Mutating a minibinder against a Xanthocytophaga thioredoxin family protein

The target was a thioredoxin family protein from Xanthocytophaga, possibly a single domain of it.

Target sequence: MKKISELDFSNEVIQTDGLQIVHFYNPYSSHSNDTDMILEELYKTHNDVNFFKINLLHCGMLCDRYGISLPCVLVFENGVLQDLLQDVITKDTLVTKLTSLLSSN

Starting binder sequence: NLPPISEAAISAAELLLAARRKAREEGSERLREIYRKYKRQFLEYEERRERGEVDDEDERELERIVRELRKYL

Predicted starting complex, target first:
């Protein structure tokens, strides 16, 4: 899964067509590690989806823009925010979201 | 190979994120200044850790960051 900085976000996520999933992670949190493992599994089985991770401690401007204060997963489609997944992020939740977005195309 | 992450580092990171959120929600310039001060110290720790240069002084500093941030949260 590609690690990007706050400076890369516009080019990699906003100005890119298709489906982008961005994990805002805390490298000091076991919950973020669990979410990472789930996303790595999905990355291996969804070639048509772009997966990114951003260090939550180093992206204050994005956090202000999107109202992010805790680890979360943002889903973008064609540069437009479609969902913000926070709290309990499970494989089933992510698979359901991906299936829904991919079928509507 | 990086050394294991200490409990103090885990706590400091979580408290920094909480302080950033609270400063934004309350519009508190004082809390924002406190956040910036301890974030700078934490970044210095992160840089030393990436170079494998962490020592007992770093651990004591992390514990201080945790104690100080808790006063405002």

All structures and binding effects described here came from computation, not from measurement.

The first design carried R20M in the binder's helix 1, and it ranked about level with the start. The arginine had hydrogen-bonded to the backbone of target L56 and packed against target G60, whereas methionine lay against target C63 and S69. Binder R24 also stopped packing on target D64, instead touching target G67 and hydrogen-bonding to the backbone of target C63 and I68. These gains may have offset the losses. The starting design remained the current lead.

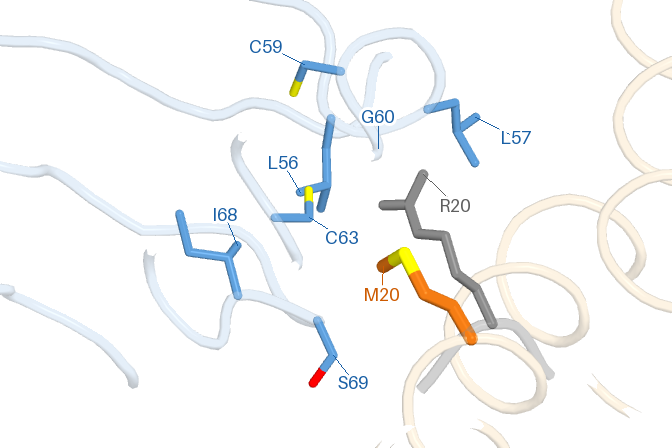
R20M near target L56, G60, C63 and S69, with the old side chain in gray, the new one in orange and target residues in blue. Throughout, dashed lines are the polar contacts of just the one model drawn; the discussion ignores those that don't recur across predictions.

E46N, in the binder's helix 2, was computed to be strongly unfavorable. The glutamate had hydrogen-bonded to target Y28 and H58 while packing against the tyrosine. With asparagine, no reliable binding arrangement emerged. This side chain is shorter and uncharged, so it may have been unable to engage both partners.

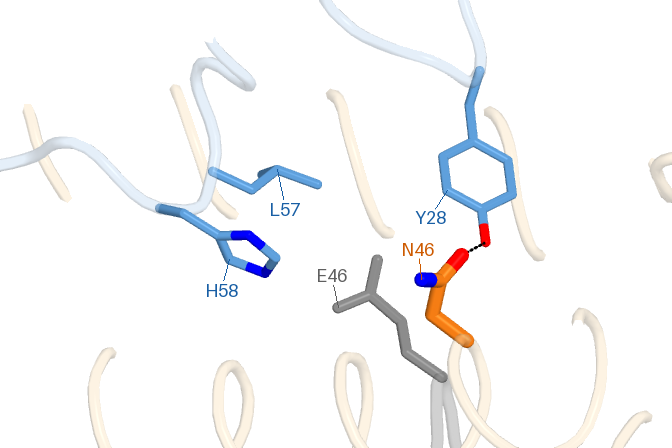
E46N beside target Y28, L57 and H58.

A design with E46P ranked far lower than the current lead, and its placement on the target was uncertain. Proline has no side-chain group to replace the glutamate's hydrogen bonds to target Y28 and H58, and it may also have distorted the helix.

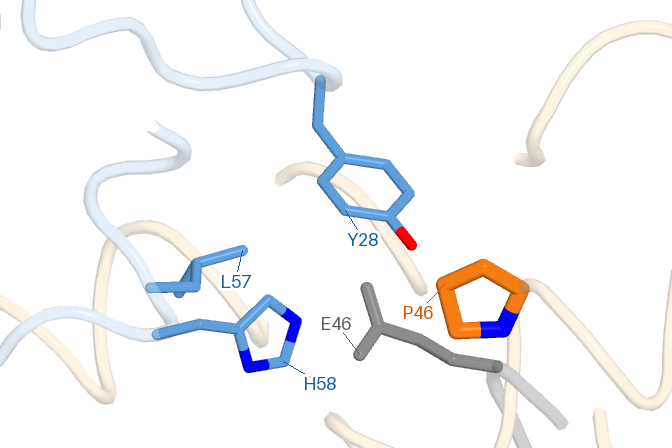
E46P laid onto the earlier design's pose, with target Y28, L57 and H58.

With E46Q, the binder was predicted to bind much more weakly, and no dependable complex was obtained. Glutamine has nearly the same reach as glutamate but trades the charged carboxylate for a neutral amide. Length alone therefore seemed insufficient: target Y28 and H58 probably needed the stronger hydrogen-bond acceptor.

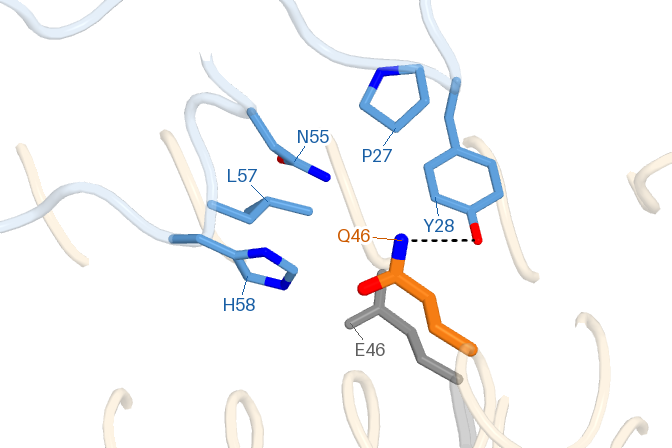
E46Q near target P27, Y28, L57 and H58.

The helix 1 mutation L17Q was expected to make a far weaker binder. The leucine had rested against target L56 and L57, and the glutamine design could not be placed with confidence. A polar amide is costly to bury against leucines, which may explain the result.

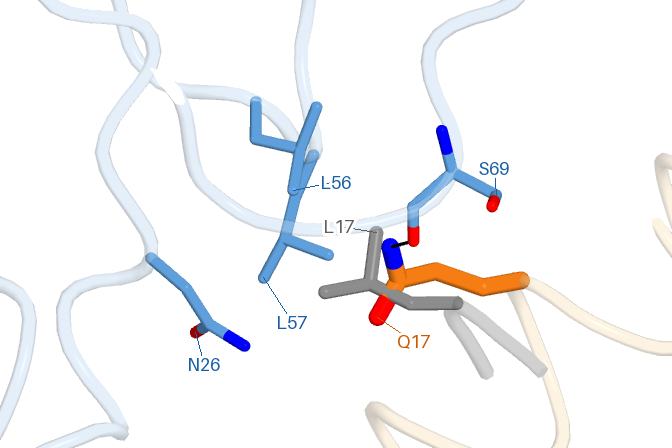
L17Q with target N26, L56, L57 and S69.

R24K, also in helix 1, left the ranking essentially unchanged and was not kept. Arginine had both packed on target D64 and formed a salt bridge with it. Lysine preserved the packing and the positive charge but not the bridge, suggesting that this particular ion pair contributed little.

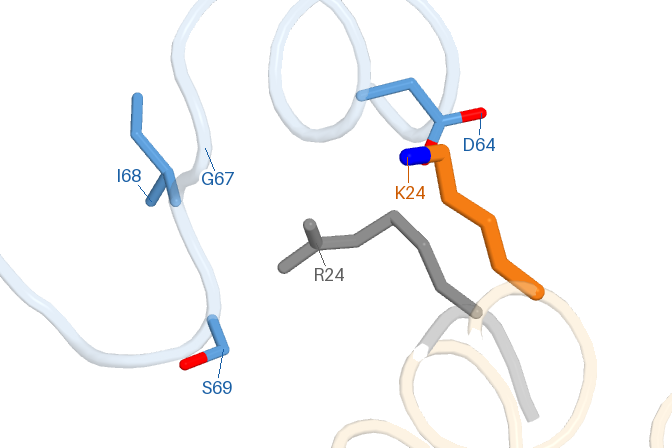
R24K beside target D64, G67, I68 and S69.

Reversing a charge in helix 3 with R70E was computed to be roughly neutral. Neither side chain made a persistent contact with the target, and the current lead stayed the same.

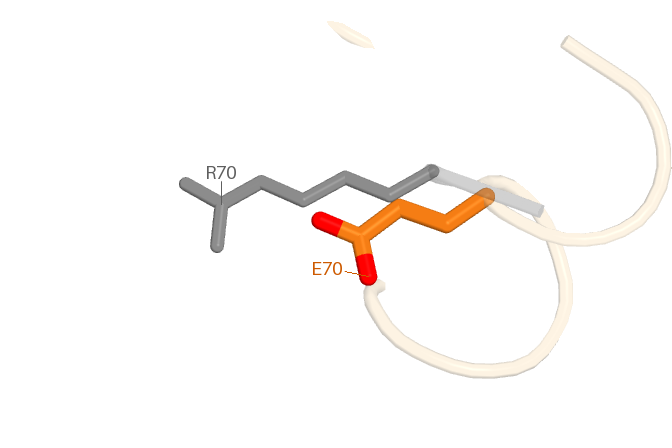
R70E, with no target residue close enough to be drawn.

F42W, in helix 2, ranked far lower. The phenylalanine had packed against target Y28, but the tryptophan design had no trustworthy bound position. Although it is also aromatic, the larger indole may not have fitted the space beside the tyrosine.

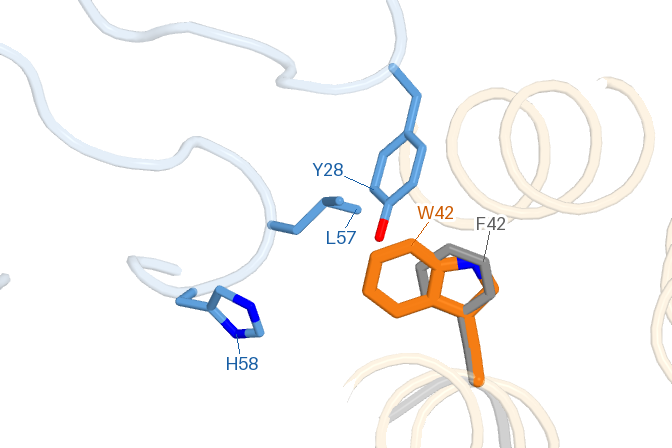
F42W laid onto the earlier design's pose, with target Y28, L57 and H58.

The design carrying R21A in helix 1 was predicted to bind more tightly. Alanine still touched target S69, as the arginine had, and neighboring binder R20 gained packing against target C63. Removing a long, charged side chain that had formed no steady polar contact with the target may have let the helix settle more comfortably. This design became the current lead.

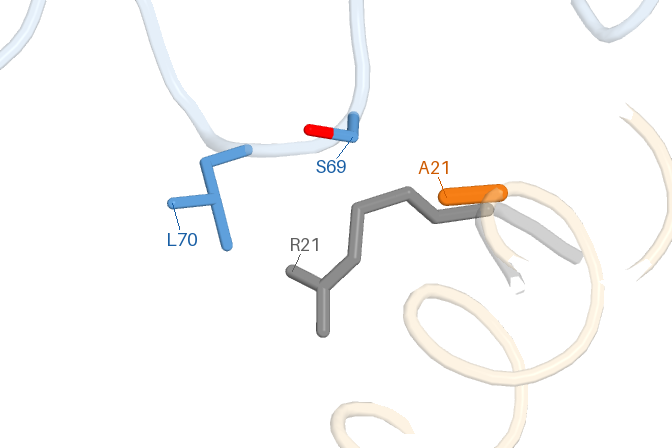
R21A next to target S69 and L70.

R36E and Q41L, introduced together in helix 2, made no appreciable difference to the ranking. Neither position engaged the target consistently before or after mutation, so there was little at the interface to alter. The pair was not carried forward.

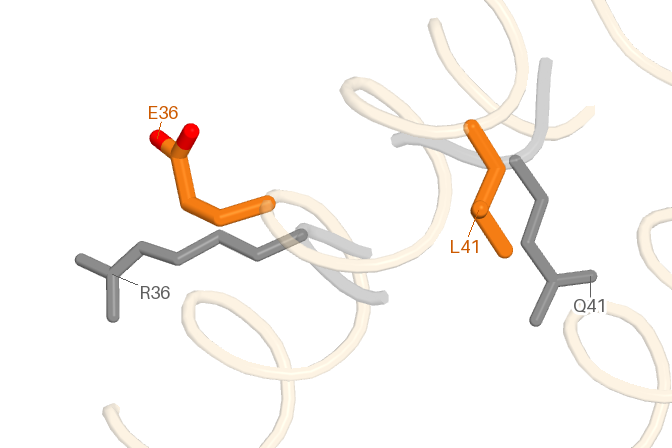
R36E and Q41L, with no target residue near enough to be drawn.

F42L was expected to give a much weaker binder than the current lead. The phenylalanine's packing on target Y28 gave way to an uncertain binding arrangement. Leucine is hydrophobic but smaller and lacks a flat ring. Taken with the tryptophan result, this suggested that the site needed phenylalanine's particular size and shape.

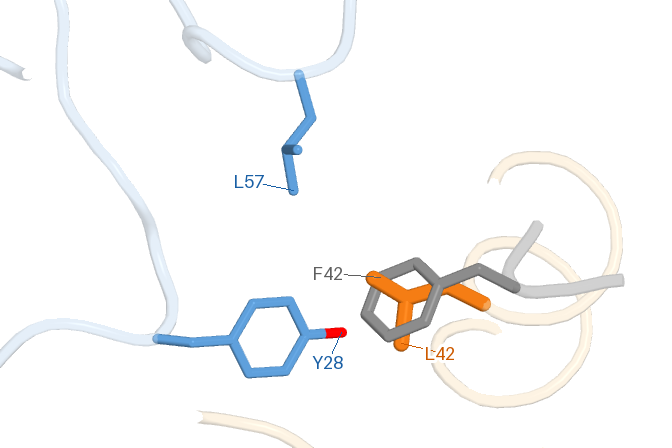
F42L beside target Y28 and L57.

Combining R20Y with E46Q was computed to be highly unfavorable. Binder R20 had hydrogen-bonded to the backbone of target L56 and packed on target G60 and C63, while binder E46 had engaged target Y28 and H58. The double mutant yielded no reliable complex. Since E46Q alone had already ranked far lower, the effect of the tyrosine could not be judged.

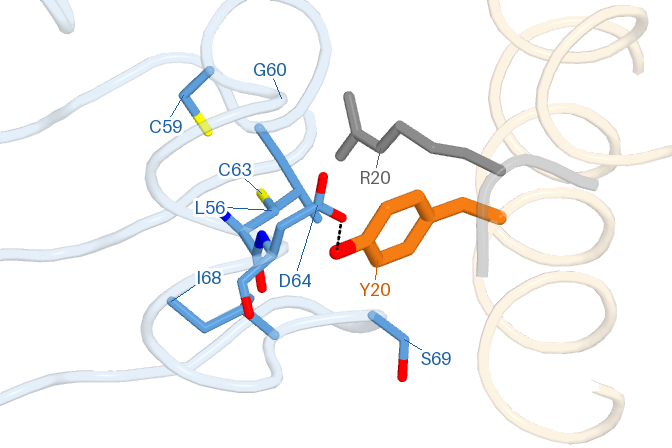
R20Y near target L56, G60, C63, D64 and S69.

A design with Y38L and K39Y, both in helix 2, ranked higher. Position 38 had no steady contact with the target in either form. At position 39, tyrosine retained the lysine's hydrogen bond to the backbone of target L57 and added packing against that residue, while binder L43 lost its contact with target H58. A ring that covered the leucine and still offered a hydrogen-bond donor was a plausible source of the gain, but neither mutation was tested alone. Both were carried into the current lead.

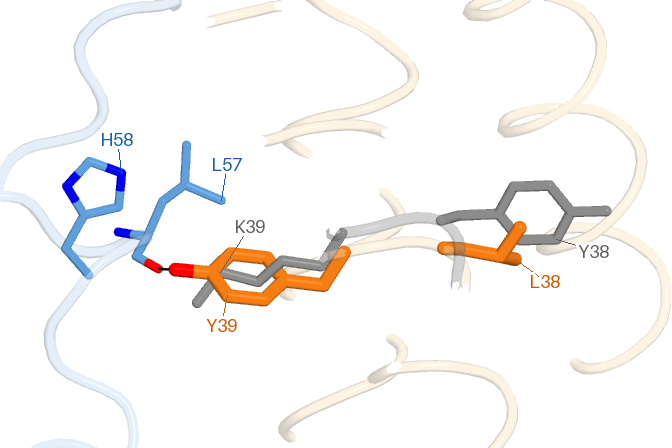
K39Y and Y38L, with target L57 and H58.

With A9L in helix 1, predicted binding became tighter. Leucine packed on target Y28 as alanine had, but with more nonpolar surface to offer the ring. Binder A13 and F42 also gained contact with target L57, so the benefit may have come partly from a snugger fit across the patch. The mutation joined the current lead.

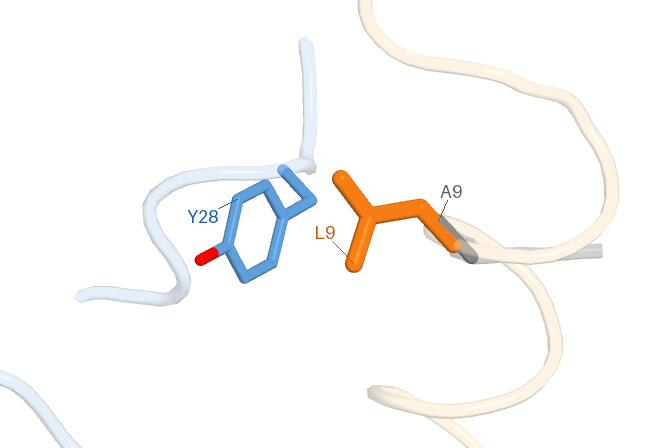
A9L against target Y28.

L17F ranked lower and was set aside. Phenylalanine kept the leucine's contacts with target L56 and L57 and also reached target N26. Binder L16 picked up a contact with target L57, but binder A13 lost its packing on target Y28. The bulkier ring may have shifted helix 1 enough to outweigh the added contacts. Along with the glutamine result, this pointed to a preference for a nonpolar side chain of leucine's size.

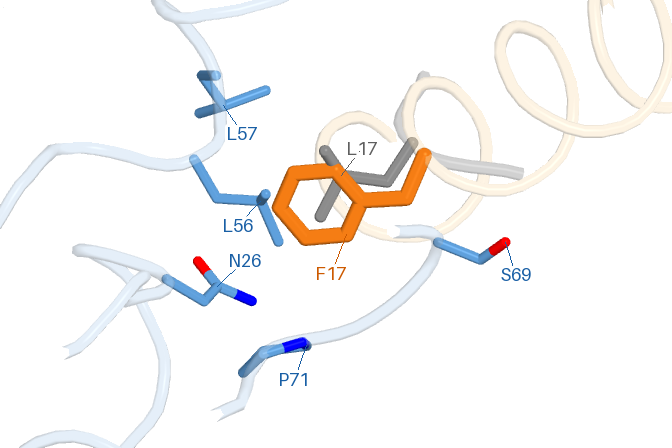
L17F among target N26, L56, L57, S69 and P71.

E46N, now made on the current lead, was again predicted to bind far more weakly. This time the contacts could be read: asparagine hydrogen-bonded to target Y28, but the glutamate's packing on that ring and its hydrogen bond to target H58 were gone. Binder Y39 formed a hydrogen bond to the histidine instead, which apparently did not compensate. The glutamate was retained.

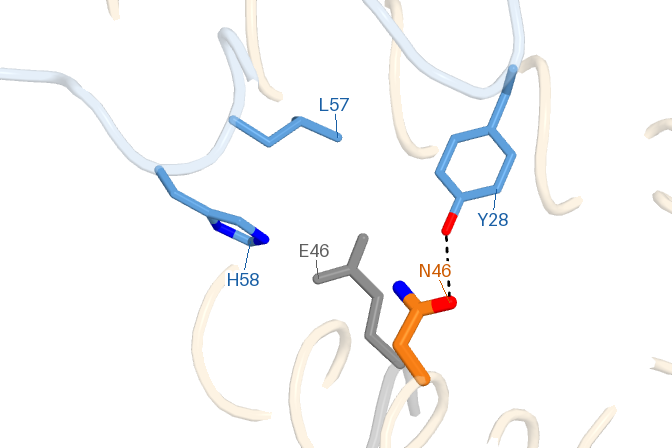
E46N shown with target Y28, L57 and H58.

S6T, in the loop before helix 1, ranked about the same as the current lead and was not adopted. Neither serine nor threonine made lasting contact with the target, consistent with the lack of change.

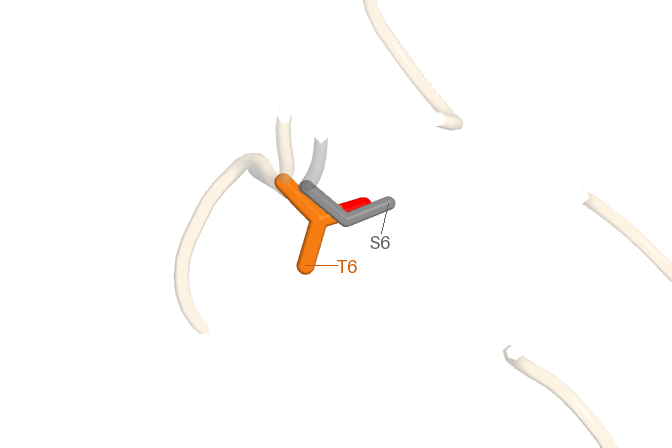
S6T, with no target residue within drawing range.

The best design overall carried A9L, R21A, Y38L and K39Y. It ranked far higher than the start, and its interface was predicted with confidence.

Final binder sequence: NLPPISEALISAAELLLAARAKAREEGSERLREIYRKLYRQFLEYEERRERGEVDDEDERELERIVRELRKYL

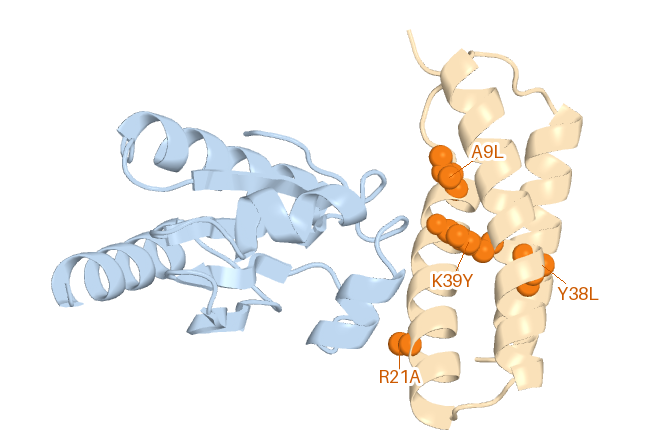
The whole final complex, with the target in pale blue, the binder in pale orange and the side chains that differ from the start as orange spheres.

The predictions favored a binder that fitted closely around the target's loop residues Y28, L56, L57 and H58. In the final model, binder I5, L9, A13, F42 and E46 surrounded target Y28, binder A13, L17 and F42 covered target L57, and binder L17 also met target L56. Glutamate was strongly preferred at binder position 46, where it hydrogen-bonded to target Y28 and H58. Position 42 favored phenylalanine, position 17 favored leucine, and position 9 did better with leucine than with alanine. Tyrosine at binder position 39 hydrogen-bonded to the backbone of target L57, although its benefit was seen only together with Y38L.

The side of the interface toward target G60, C63, D64 and S69 appeared more forgiving. Binder position 20 accepted arginine or methionine, position 24 accepted arginine or lysine, and position 21 favored a small alanine over arginine. The predictions argued against neutral amides or proline at binder position 46, tryptophan or leucine at 42, and polarity or extra bulk at 17. Mutations made only at positions without target contacts changed little, and added contacts did not by themselves ensure a higher rank.